Researcher: The target is a DUF6922 domain-containing protein from Bacteroidota.

Target sequence: MHKGSHFIRSINPHLFWDVDISRLDAFRSRRLVIERVFSLGNTDEIRRVLKFYGKEEIIHILTNLNYLDKKTLNFAATLLHVPKEKFKCTIRKQSTPPHWDY

Starting binder: SKREKYIKELKAMLKTLKKMLKKVKDKELRRKIRNMIELVEEVLKRIENGEVSEEEAEDVVDKSSNSLYYLKIKYKEYMKSQQ

Co-folded model of the target and the binder:
């Protein structure tokens, strides 16, 4: 069994309800897999993706996502020891026109 | 402080997880429990070191608590299956 195929089949298929899991490739689909698991997965599943892809690849993928919800961002930044300002999704928010309250 | 509250909550989760691990022989369930222990230990260290805001710690505790809730459901099912 190919190592990537085994890994994909070990992830909860409910996380990928909108795709054919037999078409997922651990390498080509890594952005989807990492994003979906960090956003919707349990801490076990997050640990498993972290072990499979490695911390540096996870950081690279997550910091380059266009968006990440607040809870997922806070969790990932804490777990990976990465400042939130390094995440592209926070930079995109800063480039949105500011809201004046004064 | 809220930080101390969150630290206590994570430590209580670890205690619960370690108790569950002692009672489980199923390899897959043991792996799930160990993976959660390792991850919670890592985030706990970040919070204890003062590297995380209270808001960030709250989100970490919330996500960890939700994960433990579902793991407990699987644990209870396993324990019933051992009767």
């Amino acid at each position: 069994m190919h190592k990537g195929s085994h890994f994909i089949r070990s992830i909860n298929p409910h996380l990928f309800w909108d795709v054919d899991i037999s078409r997922l490739d651990a390498f080509r689909s890594r952005r989807l897999v990492i994003e979906r698991v960090f956003s919707l997965g349990n801490t076990d599943e997050i640990r498993r993706v972290l072990k499979f892809y490695g911390k540096e690849e996870i950081i690279h993928i997550l910091t380059n996502l266009n968006y990440l919800d607040k809870k997922t961002l806070n969790f990932a930044a804490t777990l990976l020891h990465v400042p939130k300002e390094k995440f592209k999704c926070t930079i995109r928010k800063q480039s949105t026109p500011p809201h004046w309250d004064y | 402080s809220k930080r101390e509250k969150y630290i206590k909550e994570l430590k209580a989760m670890l205690k619960t997880l370690k108790k569950m691990l002692k009672k489980v022989k199923d390899k897959e369930l043991r792996r799930k429990i160990r993976n959660m222990i390792e991850l919670v230990e890592e985030v706990l260290k970040r919070i204890e070191n003062g590297e995380v805001s209270e808001e960030e710690a709250e989100d970490v505790v919330d996500k960890s608590s939700n994960s433990l809730y579902y793991l407990k459901i699987k644990y209870k099912e396993y324990m019933k299956s051992q009767q």

Modeller: All structures and binding outcomes here are computed predictions, not measurements.

Researcher: With the starting binder as the reference, the first trial changes its glutamate 38 to tyrosine and serine 67 to leucine. Glu38 forms a salt bridge with the target's Arg47, and Ser67 hydrogen-bonds to the target's Thr43 backbone. What happens to binding strength?

Modeller: Predicted strength decreases. Tyr38 still touches Arg47 and Leu67 gains neighbours, but both polar bonds disappear, which may explain the loss.

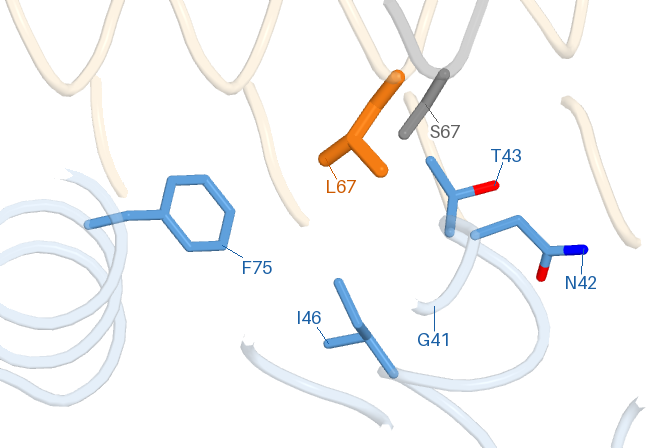
Serine 67 to leucine near target Thr43 and Ile46, with the old side chain gray, the new orange and target residues blue. Each close-up shows one of several predicted models, with close polar atoms joined by dashes; a bond that most other predictions lack is treated as absent in the text.

Researcher: Next come methionine 36 to isoleucine and glutamate 38 to asparagine. Met36 grazes target Thr43, and Glu38 pairs with target Arg47. Is complex formation favoured?

Modeller: It is predicted to be about the same, so the reference stays. Ile36 meets target Asp44, and Asn38 touches Arg47 without a salt bridge, suggesting that bridge is dispensable.

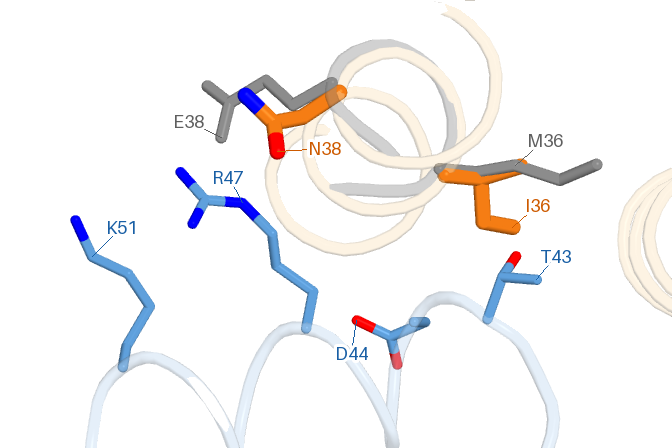
Methionine 36 to isoleucine and glutamate 38 to asparagine, near target Asp44 and Arg47.

Researcher: Does binding improve with glutamate 51 to leucine and glutamate 56 to lysine? Loop residue Glu51 brushes target His81, while Glu56 pairs with target Lys84.

Modeller: No, predicted binding declines sharply, with no reliable placement of the binder. Lys56 might repel Lys84, though Leu51 could contribute.

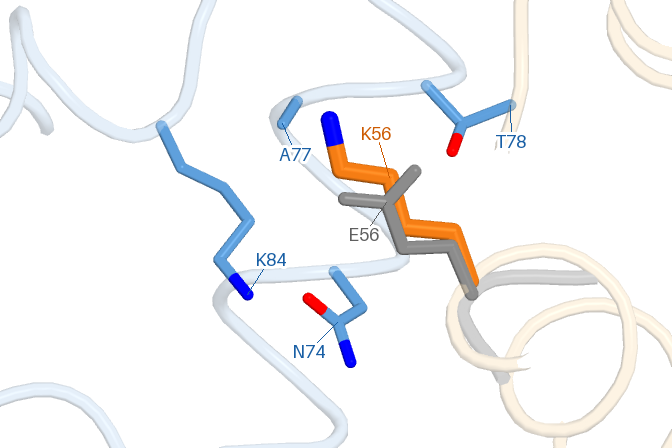
Glutamate 56 to lysine, near target Asn74 and Lys84.

Researcher: Take glutamate 28 to asparagine and arginine 46 to lysine. Glu28 pairs with target Arg48; Arg46 rests on target Thr78 and hydrogen-bonds to His81. Does this variant bind less well?

Modeller: Yes, far less well in the prediction. Asn28 loses steady contact, and Lys46 keeps its neighbours but not the hydrogen bond. Either loss could matter.

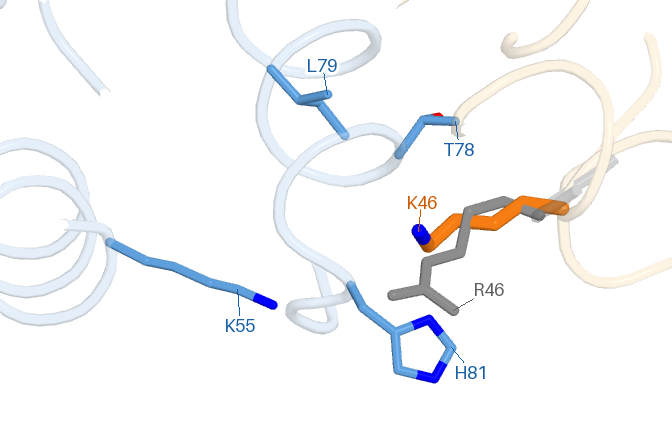
Arginine 46 to lysine, near target Thr78 and His81.

Researcher: Binder Val43 lies against target Thr78 and Leu79, with Arg46 beside His81. What do valine 43 to phenylalanine and arginine 46 to valine do to affinity?

Modeller: They lower predicted affinity greatly, leaving no trustworthy pose. The ring may crowd a snug site, and valine's side chain cannot hydrogen-bond.

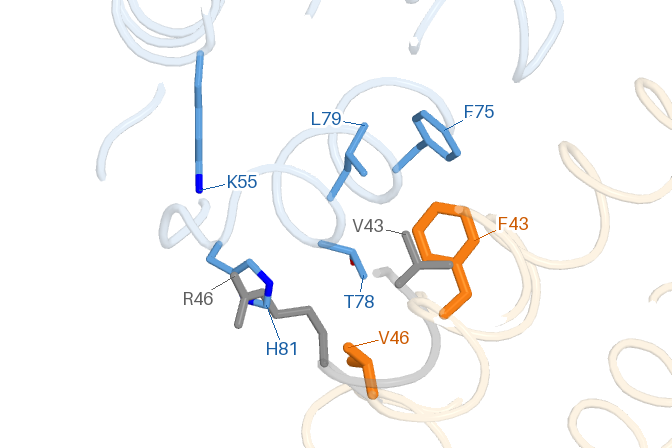
Valine 43 to phenylalanine and arginine 46 to valine, near target Thr78, Leu79 and His81.

Researcher: Asn35 hydrogen-bonds to target Asp44 and Lys51, and Met36 skims Thr43. Do asparagine 35 to tryptophan and methionine 36 to leucine weaken or strengthen binding?

Modeller: They weaken predicted binding severely, and the placement is uncertain. Tryptophan may be too bulky for this polar spot.

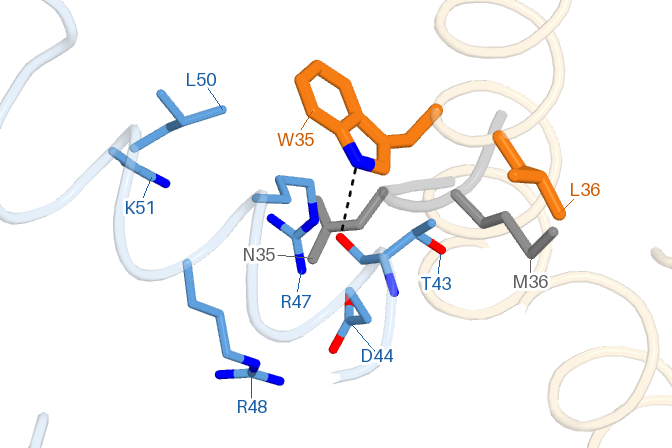
Asparagine 35 to tryptophan and methionine 36 to leucine, near target Thr43, Asp44 and Arg47.

Researcher: What is the impact of methionine 36 to leucine with glutamate 28 to aspartate? The old residues reach target Thr43 and Arg48, respectively.

Modeller: Computed binding strength decreases. Leu36 contacts Thr43, but Asp28 seems too short to reach Arg48, and binder Lys32 loses its salt bridge to target Asp44.

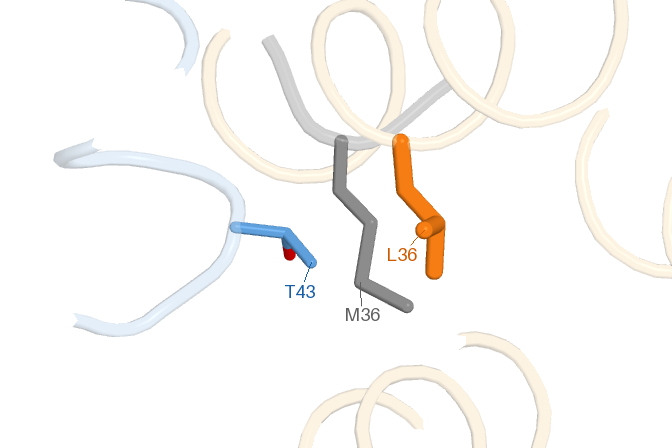
Methionine 36 to leucine, near target Thr43.

Researcher: Do asparagine 35 to threonine and lysine 63 to tyrosine favour the complex? Asn35 bonds to target Asp44 and Lys51; Lys63 bonds to the target's Phe38 and Gly41 backbone and touches Phe75.

Modeller: The prediction is essentially unchanged, so neither is kept. Tyr63 retains the Phe38 bond and spreads across target Ile46, Lys71, Thr72 and Phe75. Thr35 lacks asparagine's hydrogen bonds, so gains and losses may cancel.

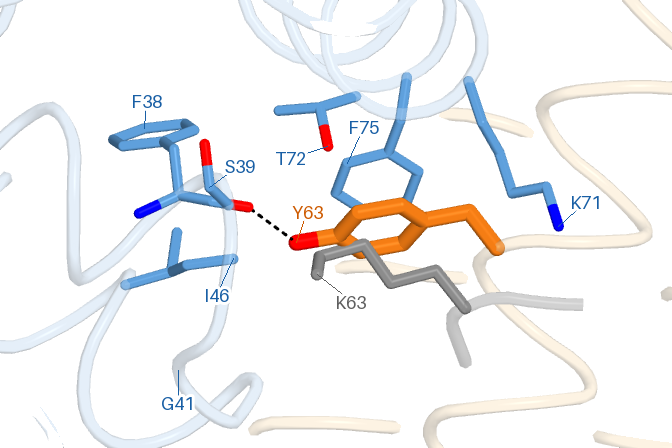
Lysine 63 to tyrosine, near target Phe38, Ile46 and Phe75.

Researcher: Does lysine 63 to tyrosine improve binding alongside valine 60 to glutamate? Val60 sits against target Phe75 and Thr78, and Lys63 also touches Phe75.

Modeller: No, predicted binding falls steeply, without a dependable pose. Since Tyr63 was just tolerated, the likelier cause is Glu60 bringing charge against a hydrophobic surface.

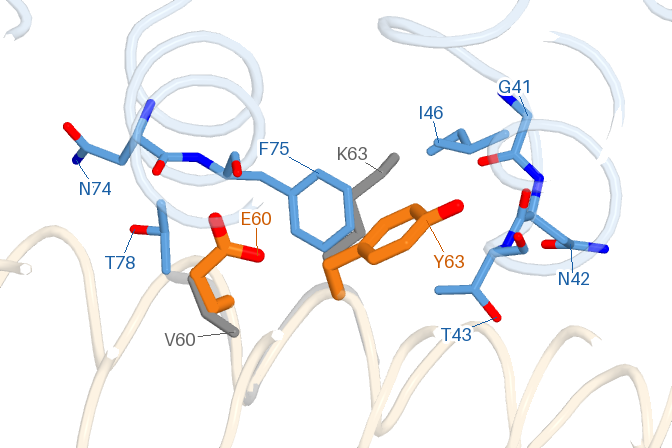
Valine 60 to glutamate and lysine 63 to tyrosine, laid onto the reference pose near target Phe75 and Thr78.

Researcher: Now lysine 63 to tyrosine comes with tyrosine 70 to arginine. Lys63 reaches the target's backbone, and Tyr70 only grazes target Asn42. Is binding poorer?

Modeller: No, it is predicted to be better, and this becomes the reference. Tyr63 again covers target Ile46 and Phe75, while Arg70 hydrogen-bonds to the target backbone at Leu40 and Gly41. Arginine suits exposed carbonyls, but either replacement may contribute.

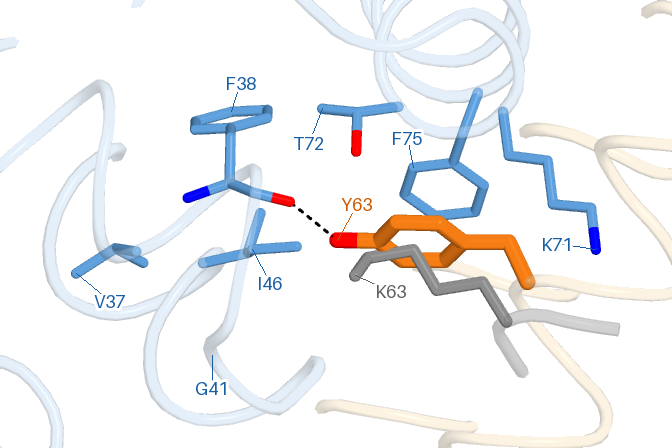
Lysine 63 to tyrosine, near target Phe38, Ile46, Thr72 and Phe75.

Researcher: Leu39 contacts target Thr43, Ile46 and Leu79, and Asp62 pairs with target Lys71. What do leucine 39 to tyrosine and aspartate 62 to threonine do to affinity?

Modeller: They leave predicted affinity about level, and the reference stands. Tyr39 adds target Arg47, and Thr62 touches Lys71 without a salt bridge. There appears to be room for a ring at 39.

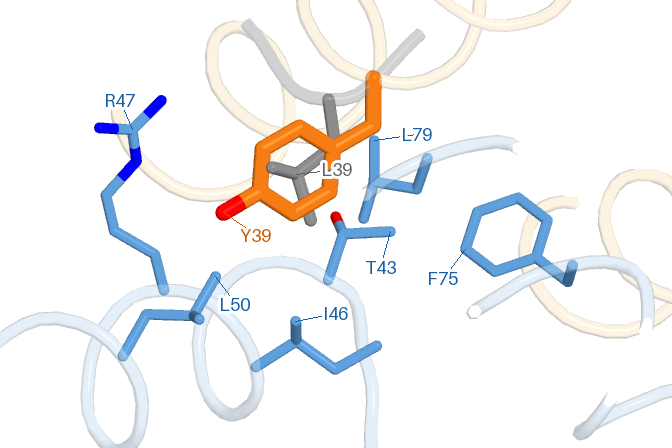
Leucine 39 to tyrosine, near target Ile46, Arg47 and Leu79.

Researcher: Do leucine 39 to phenylalanine and arginine 46 to glutamine strengthen or weaken binding? Leu39 lies by target Ile46 and Leu79, and Arg46 bonds to His81.

Modeller: They weaken it greatly in the prediction. Phe39 adds target Arg47 and Gln46 keeps the His81 bond, so the contacts don't explain the drop.

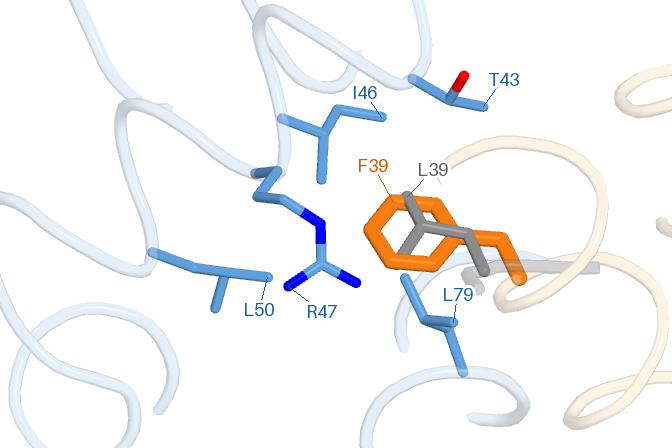
Leucine 39 to phenylalanine, near target Ile46, Arg47 and Leu79.

Researcher: What is the impact of glutamate 56 to proline and tyrosine 63 to arginine? Glu56 pairs with target Lys84, and Tyr63 covers Ile46 and Phe75.

Modeller: Predicted strength decreases sharply. Pro56 loses Lys84 and may strain its helix. Arg63 bonds to the target backbone but gives up Ile46, Lys71 and Thr72.

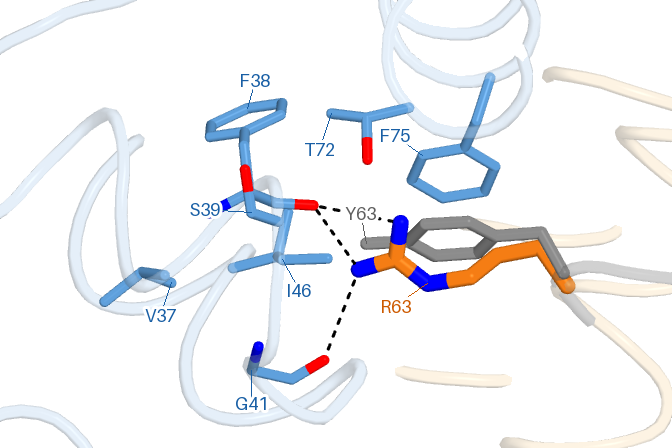
Tyrosine 63 to arginine, near target Phe38, Gly41 and Phe75.

Researcher: Is the complex favoured by leucine 39 to phenylalanine with serine 64 to valine? Leu39 touches target Ile46 and Leu79; Ser64 hardly reaches Phe75.

Modeller: Predicted formation is about the same, so the reference stays. Phe39 adds target Arg47, and Val64 meets Phe75. Tolerance of Phe39 here points to Gln46 in the earlier drop.

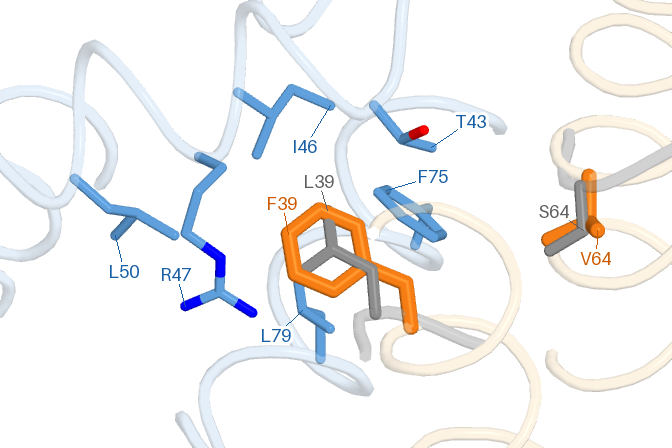
Leucine 39 to phenylalanine and serine 64 to valine, near target Ile46, Phe75 and Leu79.

Researcher: Asp59 pairs with target Lys70 and bonds to Asn74, while Ser67 now bonds to target Asn42. Do aspartate 59 to asparagine and serine 67 to tyrosine improve binding?

Modeller: No, predicted binding declines heavily, with no credible pose. Losing the charge could hurt, as could crowding the target's loop with a ring.

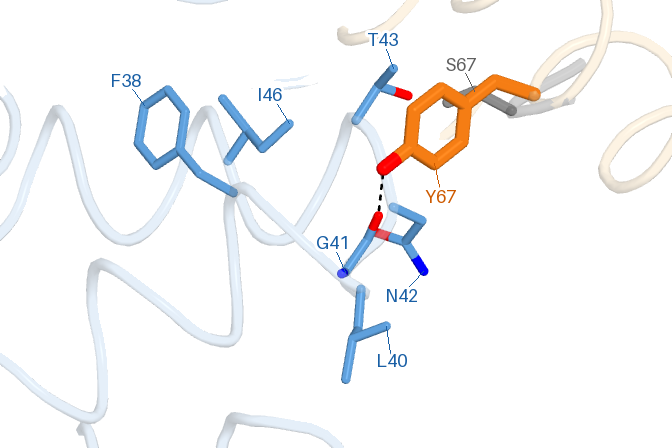
Serine 67 to tyrosine, near target Gly41, Asn42 and Thr43.

Researcher: Consider glutamate 56 to aspartate and serine 67 to glutamine. Glu56 touches target Asn74 and pairs with Lys84; Ser67 bonds to Asn42. Does this bind less well?

Modeller: No, it is predicted to bind better and becomes the reference. Asp56 keeps the salt bridge and adds a hydrogen bond to Asn74. The longer Gln67 reaches the target backbone at Gly41 and Thr43. Both plausibly help.

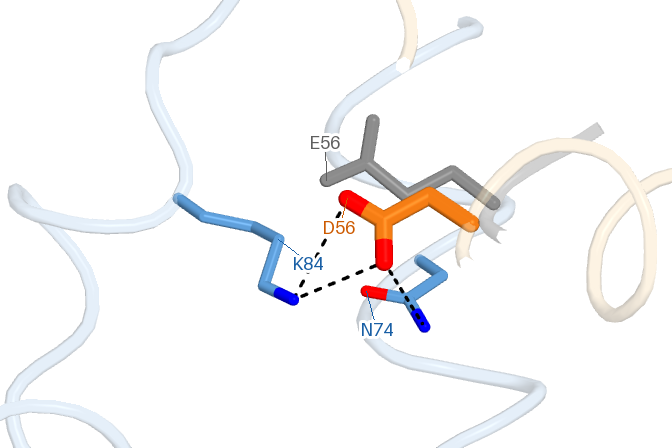
Glutamate 56 to aspartate, near target Asn74 and Lys84.

Researcher: What do lysine 22 to proline and glutamate 38 to leucine do to affinity? Lys22 has no steady target contact, and Glu38 pairs with target Arg47.

Modeller: Predicted affinity is roughly unchanged, and neither is kept. Pro22 makes no steady contact either, and Leu38 leans on Arg47, again suggesting that salt bridge is optional.

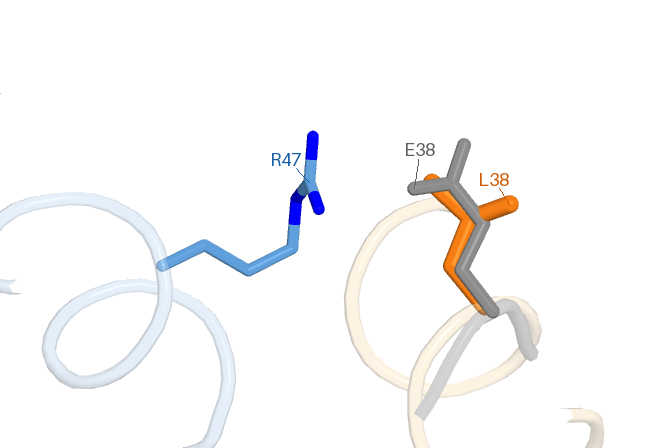
Glutamate 38 to leucine, near target Arg47.

Researcher: Do arginine 46 to glutamate and tyrosine 63 to lysine weaken or strengthen binding? Arg46 bonds to target His81, and Tyr63 covers Ile46, Thr72 and Phe75.

Modeller: They weaken predicted binding greatly. Glu46 keeps the His81 bond, while Lys63 loses Ile46 and Thr72. Reduced packing may contribute, as may the charge reversal.

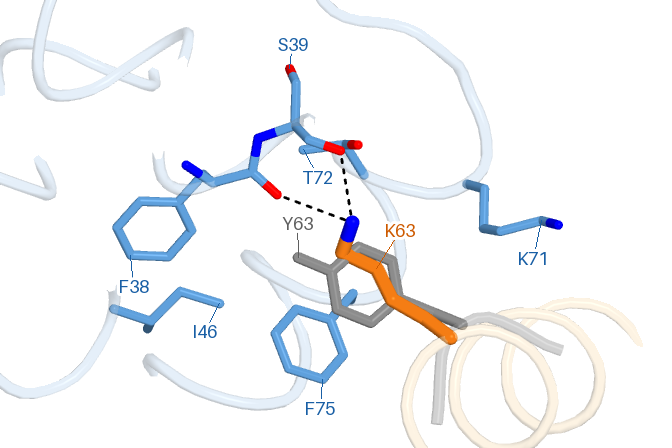
Tyrosine 63 to lysine, near target Phe38, Ser39 and Phe75.

Researcher: What is the impact of glutamate 42 to isoleucine and glutamine 67 to glutamate? Glu42 touches target Leu79, and Gln67 bonds to the Gly41 and Thr43 backbone.

Modeller: Predicted strength is about the same, so the reference stays. Ile42 keeps Leu79, and Glu67 keeps the Thr43 bond but loses the one to Gly41, apparently at little net cost.

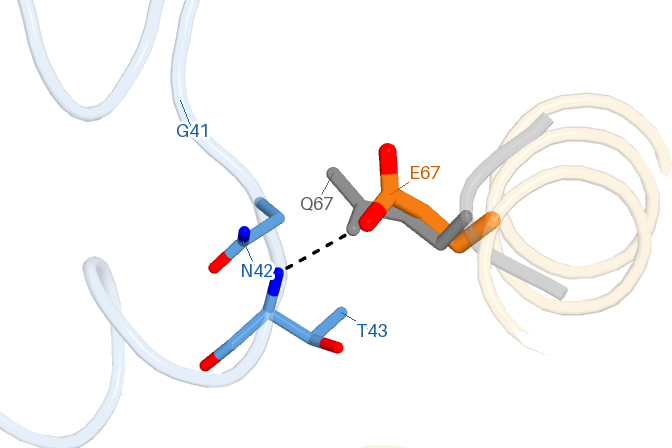
Glutamine 67 to glutamate, near target Gly41, Asn42 and Thr43.

Researcher: Which design is best overall?

Modeller: The one carrying Asp56, Tyr63, Gln67 and Arg70. It is predicted to bind better than the start, with a confidently modelled interface.

Final binder: SKREKYIKELKAMLKTLKKMLKKVKDKELRRKIRNMIELVEEVLKRIENGEVSEEDAEDVVDYSSNQLYRLKIKYKEYMKSQQ

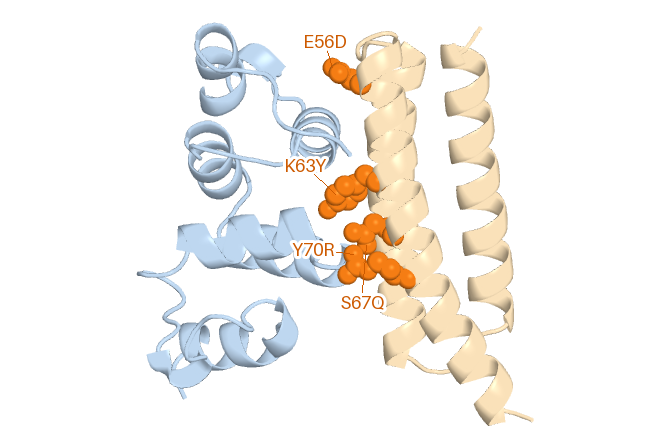
The final complex, with the target pale blue, the binder pale orange and side chains differing from the start as orange spheres.

Researcher: What does this target want from a binder?

Modeller: The predictions favour hydrophobic residues on the binder's second and third helices against target Ile46, Phe75, Thr78 and Leu79: leucine or an aromatic at 39, valines at 43 and 60, and tyrosine at 63. Around them, they favour acids at binder 56 and 59 facing target Lys84 and Lys70, and glutamine at 67 and arginine at 70 bonding to the target backbone from Leu40 to Thr43. Arg46 seems worth keeping, since every variant replacing it fares far worse, even when the His81 bond survives. Binder positions 38, 42 and 62 look more forgiving.

Because replacements come in pairs, individual blame is inferred. The predictions favour avoiding bulky rings at binder 35, 43 and 67, charge at 60, shortening Glu28, and losing the acids at 56 and 59.